# Fitting two helices to GPN-loop GTPase 3

How do you grip a surface where leucines, isoleucines and methionines lie among serines and charged side chains? Oily groups favor burial, while polar ones need a partner to repay the water they lose. That was the problem posed by this largely helical site on GPN-loop GTPase 3 from Perkinsus.

Here is the target: MTKFGQLVMGPAGSGKSTYCNTVYEHYAAIGRPVRVINLDPAAESFAYPCAVNICDLVSLDDVVEECELGPNGGLVMAMEYVLEEGLDWLEEEISQFNDDEYFMLDCPGQIELYSHIPVMKDLVDFLTNRLDMRLCGVYCLDVMFISDTPKFISGALSALSVMINIDLPHVNVLTKCDLVASSEDRLEEFLECDTTDLCLKIQEGISDKMKHLTIKMAELLQEYSLVSFTQVDRDDEDSIERLLEMVNLAIQYGENLEPEDKDYLPEEEMDGSDEVDLNDFNQL

And here is the starting binder, 67 residues forming two helices: MRIEYLEQLLRKIEEILEEFYDLWEEVKGDGDGDEEEIEYVEENMENLSILRDVIERKLERIRRRER

Predicted complex (target, then binder):
């Protein structure tokens, strides 16, 4: 029995929890079941109905208190505990949803979990190999980053690092776009990470040396076409549908639900995009 | 992603990291660097170092599979 879903990632304040709820509410309105799972031991509250909560197994507060660690060390320890002692528990909790095939996995935001240590990659391998989940990685960034080109470039580099390490089909999402109502043209310029547009937006507020290095980082991102973003506006149903079409095509969700694309449908007949390659790193 | 692409990306990252290290020495060594410049340099050196390390591990995994 194949399960489908999204691995939702991003820094604190990036709108991950709201994004998870947005997808939950979208599918609820059309009668498709979705289960939202919290995988962040540091989570204190949720914007969504939480079906499985990792904090019932291990919480950051308990680990920090018991092991006398700082918050970052405690989070690493908590995730290591999940991998060492909690995988049977997690499998049992998820398996109780026999008819619910779509999962939203709300993950910790700390970049350290995705860099020097293998905890998140190992968890993803458990989900995909042992639980037979088809997952798309979704990395959330706050749209307010577009007002500061160096900050946006830094976020894009972090998104790229996560994409390479997790090794899933991958989509980057700009969240909270309802807050940028008056200048939609500016948003479109940042969605493609175009170095020409980014270079034109570099402000007088940084030194010539910082401008030079920011440009080199932007050229790195553009030259390899490695990072692009799509907007999500919870008040714009078309933005939600467009994102979900990208994600669900990548994980092949819906092939059994609607027969409208069984034959030579344009979606499968599209040139170089019929195998939607949201992440070239996953093709190797 | 092909090994060739990852190797090229890694080389570009190393080149950019060298420039950041030179800037970091200049900003800290001259005493002219304000907190904003130091923060910019250190943050981006960290981000690029993380990306470098992730790419190196991915290359190791790919090379093991080819055996």
């Amino acid at each position: 029995m194949t399960k489908f879903g999204q691995l939702v990632m991003g820094p604190a304040g990036s709108g991950k929890s709201t994004y998870c709820n947005t997808v939950y509410e979208h599918y609820a309105a059309i009668g498709r079941p979705v289960r939202v799972i919290n995988l962040d031991p540091a989570a204190e509250s949720f914007a969504y109905p939480c079906a499985v909560n990792i904090c019932d197994l291990v919480s950051l507060d308990d680990v920090v208190e018991e092991c006398e660690l700082g918050p970052n060390g405690g989070l690493v320890m908590a995730m290591e505990y999940v991998l060492e002692e909690g995988l049977d528990w997690l499998e049992e909790e998820i398996s109780q949803f026999n008819d619910d095939e779509y999962f939203m996995l709300d993950c910790p935001g700390q970049i350290e979990l995705y860099s020097h240590i293998p905890v998140m990659k190992d968890l993803v391998d458990f989900l995909t190999n042992r639980l037979d989940m088809r997952l798309c990685g979704v990395y959330c960034l706050d749209v307010m980053f577009i007002s500061d080109t160096p900050k946006f470039i830094s976020g894009a580099l972090s998104a790229l690092s996560v994409m390479i390490n997790i090794d899933l089909p991958h989509v980057n999402v700009l969240t909270k776009c309802d807050l940028v109502a008056s200048s939609e043209d500016r948003l479109e310029e940042f969605l493609e990470c175009d170095t020409t547009d980014l270079c034109l937006k570099i402000q007088e507020g940084i030194s010539d040396k910082m401008k030079h290095l920011t440009i080199k980082m932007a050229e790195l991102l553009q030259e390899y076409s490695l990072v692009s973003f799509t907007q999500v506006d919870r008040d714009d149903e078309d933005s939600i549908e467009r994102l979900l079409e990208m994600v669900n095509l990548a994980i092949q969700y819906g092939e059994n639900l609607e027969p409208e694309d069984k034959d030579y449908l344009p979606e499968e007949e599209m040139d170089g995009s019929d195998e939607v390659d949201l992440n070239d790193f996953n093709q190797l | 992603m092909r090994i060739e692409y990852l190797e090229q990306l890694l080389r570009k990252i190393e080149e950019i990291l060298e420039e950041f290290y030179d800037l970091w020495e200049e900003v800290k060594g001259d005493g002219d660097g304000d907190e904003e410049e130091i923060e910019y340099v250190e943050e981006n050196m960290e981000n690029l170092s993380i990306l470098r390390d992730v790419i190196e591990r991915k290359l190791e995994r790919i090379r093991r599979r080819e055996r």

Every structure and binding verdict here was computed, and none was measured. Each trial was built on, and compared with, the best design so far, which I'll call the reference. Every residue I name above position 100 is the target's, and the rest are the binder's.

## 1. D53P + V54T

D53P + V54T on the binder: predicted binding fell far below the reference. In helix 2, D53 lost its hydrogen bond to the target's H116, while T54 kept valine's contacts with I164 and N165 but lost S115. Proline lacks the amide hydrogen a helix needs, so I suspect backbone strain, though the more polar threonine may share the blame.

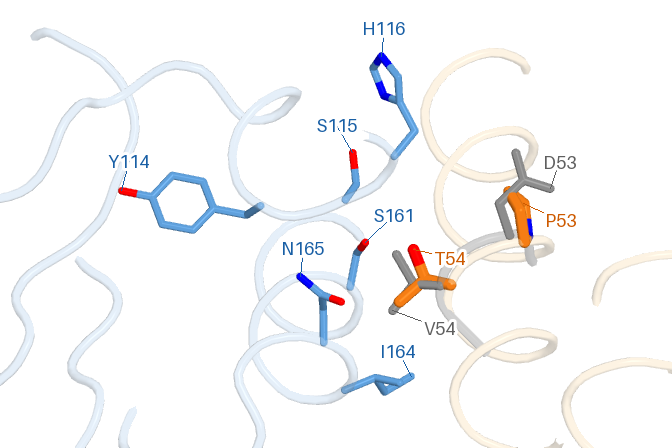
V54T and D53P near S115, H116, I164 and N165, with old side chains gray, new ones orange and target residues blue. In every panel, a dashed line is a polar contact in that particular model; the discussion ignores those that don't recur across predictions.

## 2. E19M + N47L

If tested, E19M + N47L should come out level with the reference. On helix 1, methionine still lay against the target's L213 and K216, without glutamate's salt bridge to K216 or hydrogen bond to H212. On helix 2, leucine traded a hydrogen bond to S154 for packing there. Nonpolar contact may have compensated.

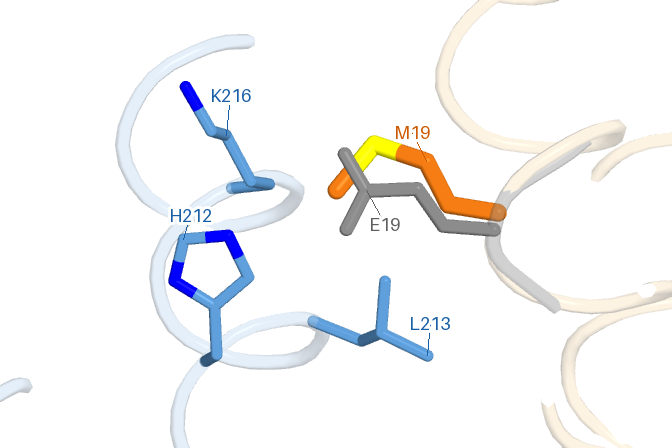
E19M beside the target's H212, L213 and K216.

## 3. Y5D + L23I + K58E

For Y5D + L23I + K58E, predicted binding was on par with the reference. Y5 had only grazed the target's Y224, and I23 added L213 to its K209 contact. K58E turned a salt bridge with D167 into a like-charge encounter, but the binder's R61 picked up D167, perhaps cushioning the loss.

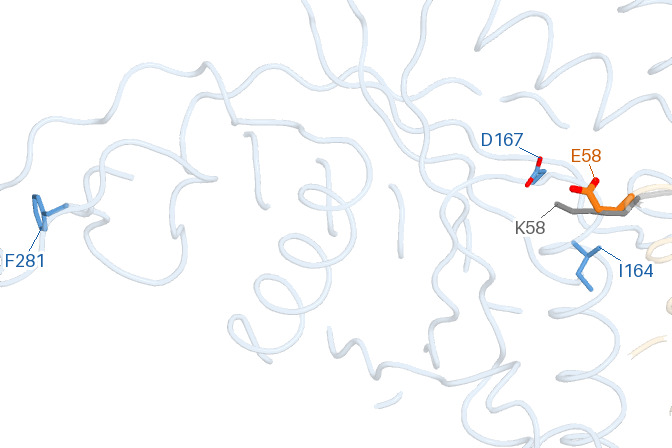
K58E with the target's I164 and D167.

## 4. I3L + L9Y

I3L + L9Y left predicted binding flat. Position 3 had no lasting contact either way. Tyrosine kept leucine's hold on the target's L220, Y224 and L226, reached L160 and hydrogen-bonded to the L220 backbone. The ring found room, but K12 slipped off L220, and the added contacts brought no net benefit.

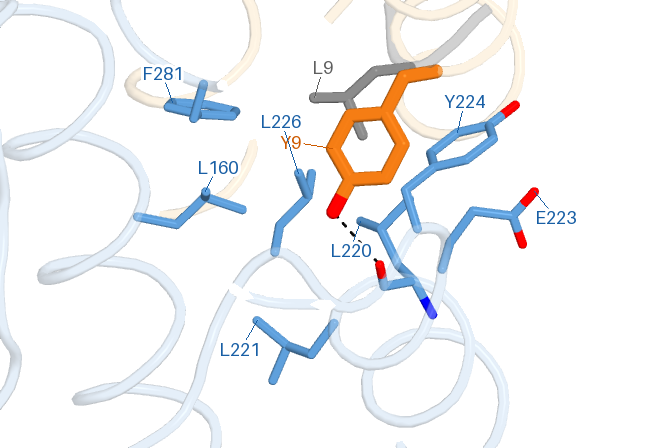
L9Y among the target's L160, L220, Y224 and L226.

## 5. R2S + I3L + R57M

We would expect R2S + I3L + R57M to match the reference. Positions 2 and 3 stayed clear of the target. Methionine gave up arginine's hydrogen bond to the S115 backbone but still rested on H116, suggesting that a long, flexible side chain was enough.

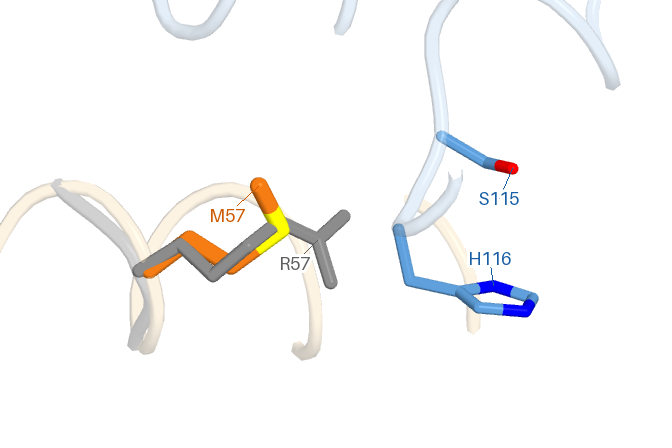
R57M beside the target's S115 and H116.

## 6. R2S + Q8E

The R2S + Q8E variant's modelled binding was comparable to the reference's. Position 2 again made no lasting contact. On helix 1, Q8 had leaned on the target's Y224, which glutamate only brushed, so that contact seemed dispensable.

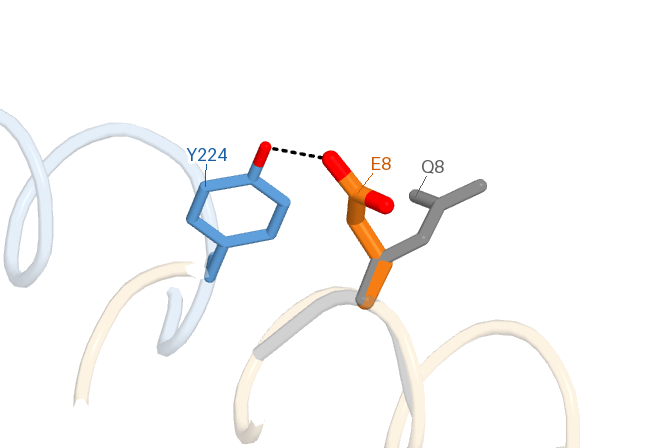
Q8E next to the target's Y224.

## 7. L6S + L51Y

L6S + L51Y lowered predicted binding. L51, on helix 2, had nestled against the target's L160 and S161. Tyrosine kept L160 and reached I164 and L226, but the binder shifted, and N47 lost its hydrogen bond to S154. The ring was plausibly too bulky, although S6, which had no steady contact, could have weakened the binder's own fold.

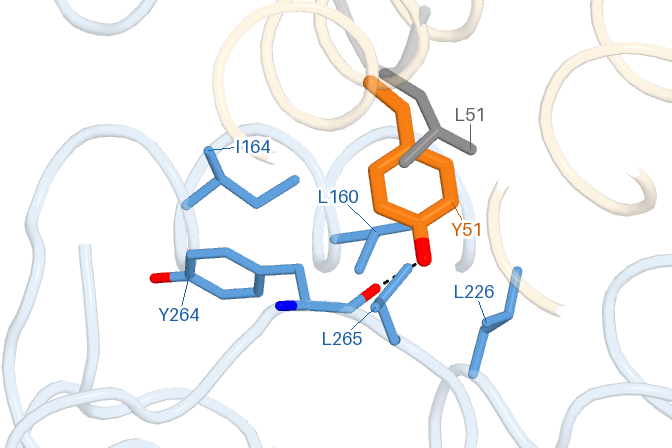
L51Y near the target's L160, I164 and L226, with the old binder laid onto the new pose.

## 8. I13V + N47K

Put to the test, I13V + N47K should beat the reference. Valine settled against the target's L220, which isoleucine had only grazed. Lysine kept asparagine's hydrogen bond to S154, packed against that serine and bonded to S158 too. A long chain with a polar tip seems suited to these serines, but I can't divide the credit. Both replacements were carried forward in the new reference.

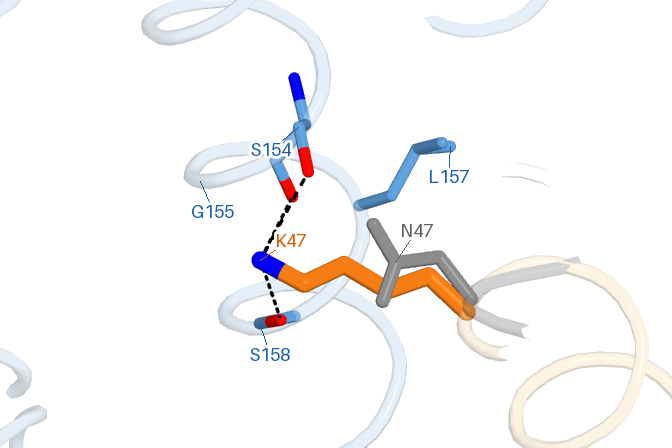
N47K beside the target's S154, L157 and S158.

## 9. L9A + R57M

With L9A + R57M, computed binding was about equal to the new reference's. Alanine still touched the target's Y224 but no longer reached L220. Methionine stayed on H116, without arginine's hydrogen bonds to the S115 and H116 backbone. Together, these losses were tolerated.

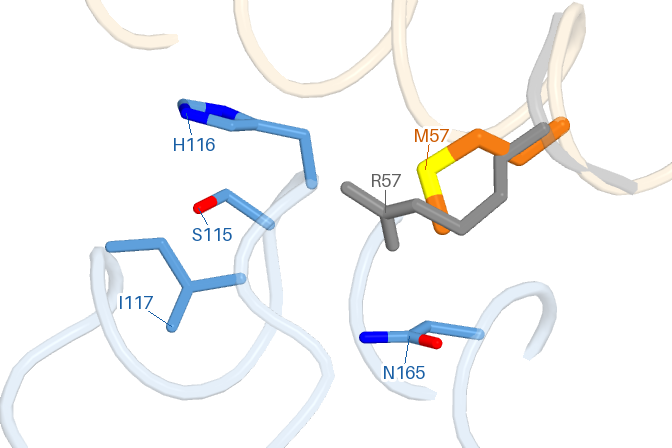
R57M near the target's S115, H116 and N165.

## 10. E19T + I62F

E19T + I62F sent predicted binding down. Position 62 stayed off the target. Threonine kept L213 but lost H212 and all contact with K216. Methionine had been tolerated here without the salt bridge, so short reach or threonine's poor fit in helices seems likelier than lost charge, though F62 wasn't ruled out.

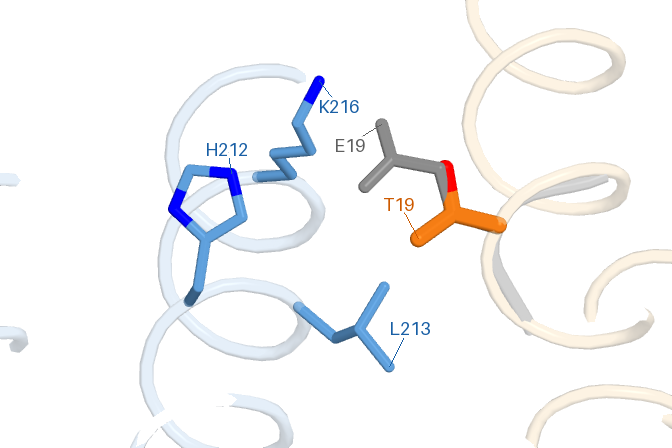
E19T facing the target's H212, L213 and K216.

## 11. F20M + L48A + I50L

In a test, F20M + L48A + I50L should trail the reference. M20 retained the target's L213 and M217, and L50 added H116 to I111 and S115. But A48, on helix 2, lost M217 and scarcely reached L157. A gap in that oily patch is my preferred explanation, though L48A was never tried alone.

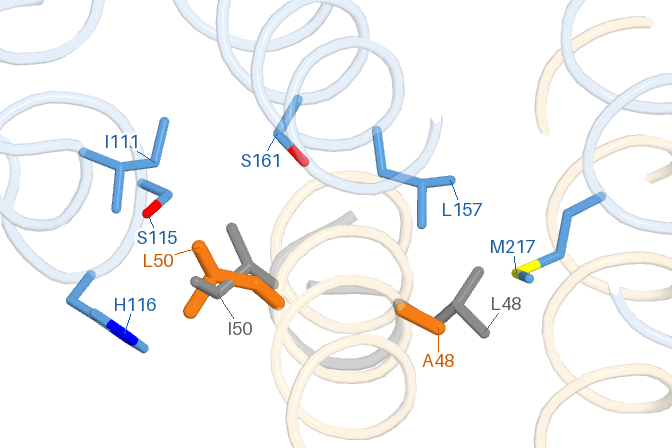
I50L and L48A with the target's I111, S115, H116, L157 and M217.

## 12. E37A + E46A + D53E

Predicted binding for E37A + E46A + D53E was much like the reference's. Along helix 2, A37 loosened contact with the target's M210, A46 removed a negative charge near E112, and E53 preserved the hydrogen bond to H116. Any relief from repulsion was apparently small or offset.

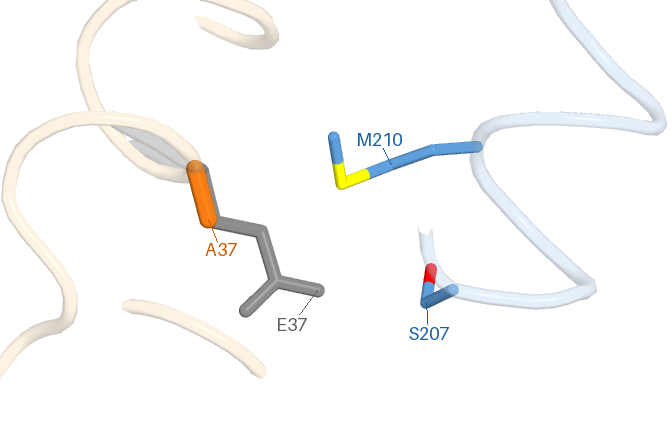
E37A near the target's S207 and M210.

## 13. D34N + R57M

D34N + R57M held predicted binding steady. Position 34, in the connecting loop, had no lasting target contact. Methionine again kept H116 while shedding the backbone hydrogen bonds, further evidence that they mattered little.

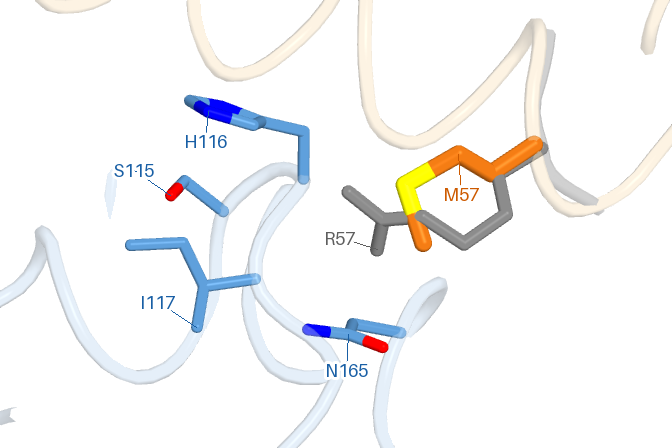
R57M alongside the target's S115 and H116.

## 14. F20L + Y40Q + R57M

We would expect F20L + Y40Q + R57M to outperform the reference. Glutamine touched the target's P150, abandoning tyrosine's packing on M210 and its hydrogen bonds to T214 and the nearby backbone. L20 kept L213 and exchanged M217 for M210, which L23 also reached, while E15 gained a salt bridge to K216. M57 remained on H116.

Since R57M had repeatedly appeared in neutral trials, I infer that removing one or both rings let the helices seat better. All three replacements entered the new reference.

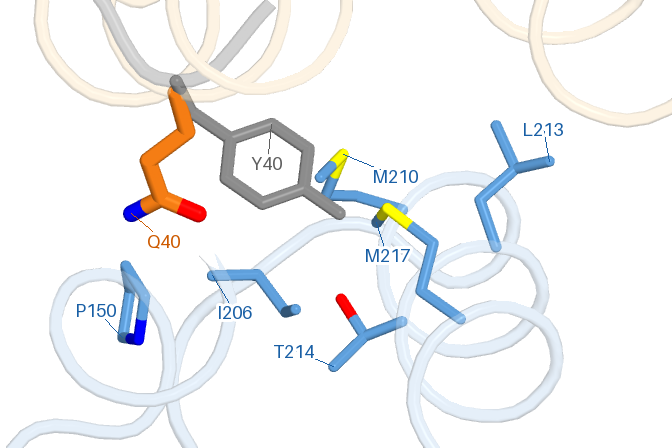
Y40Q among the target's P150, M210 and T214.

## 15. L9A + D53G

The L9A + D53G variant's predicted binding was weaker than the reference's. Alanine again lost the target's L220, and K47 and E43 stopped packing on S154. Position 53 had no steady contact before or after. L9A had been tolerated earlier, so perhaps reduced packing hurt when combined with a helix-loosening glycine.

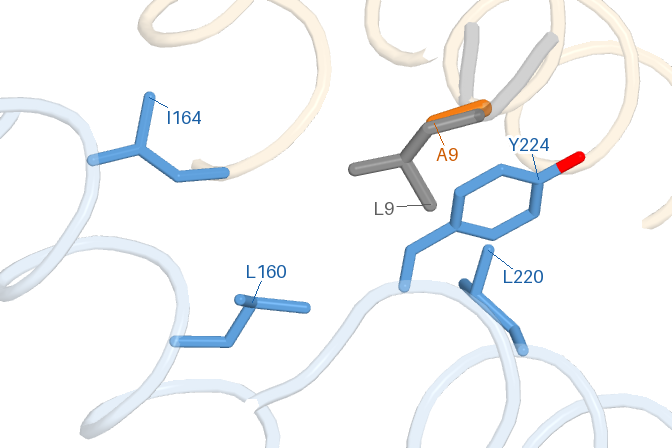
L9A near the target's L220 and Y224.

## 16. K12D + L23H + D53G

K12D + L23H + D53G left predicted binding essentially unchanged. D12 faced a like charge at the target's E223, where lysine had made a salt bridge, but hydrogen-bonded to Y224. H23 kept K209 and L213 and released M210, which E37 picked up. G53 only brushed H116, and its presence here suggests that glycine alone didn't explain the previous drop.

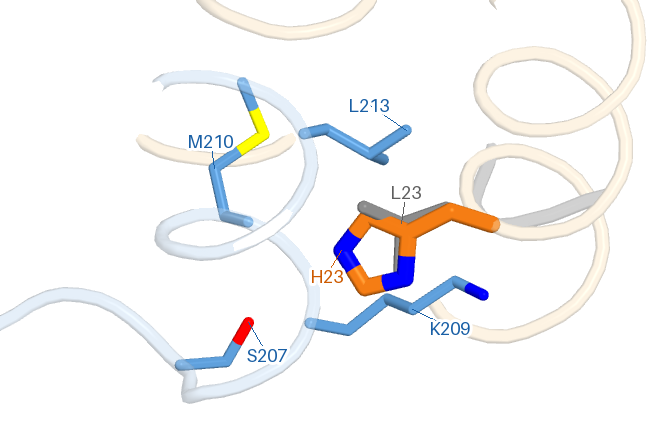
L23H beside the target's K209, M210 and L213.

## What the target wants

The best design came from trial 14 and carried I13V + F20L + Y40Q + N47K + R57M. It had a confidently modelled interface and was predicted to bind far better than the start.

Here is its sequence: MRIEYLEQLLRKVEEILEELYDLWEEVKGDGDGDEEEIEQVEENMEKLSILRDVIEMKLERIRRRER

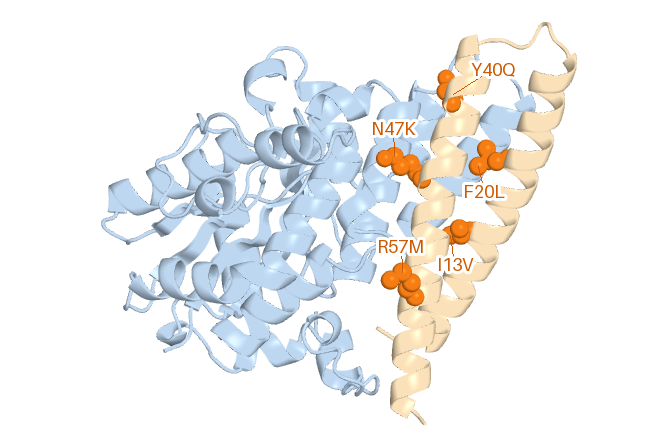
The final complex, with the target pale blue, the binder pale orange and side chains that differ from the start as orange spheres.

So what did the predictions favor? They favored medium-sized hydrophobic side chains at the core: the binder's I16, L20 and L23 along the target's stretch from M210 to L220, L48 on L157 and M217, L51 on L160, and I50 and V54 near I111 and I164. They also favored lysine at binder position 47, reaching the target's S154 and S158, glutamine at 40 by P150, and a long side chain at 19 beside K216. Individual salt bridges and the charge at 57 were negotiable.

The predictions argued against proline within helix 2, a bulky ring at 51, and short side chains at 19 or 48, though each was tried only alongside other replacements. Overall, they favored intact helices and a snug fit over simply adding contacts.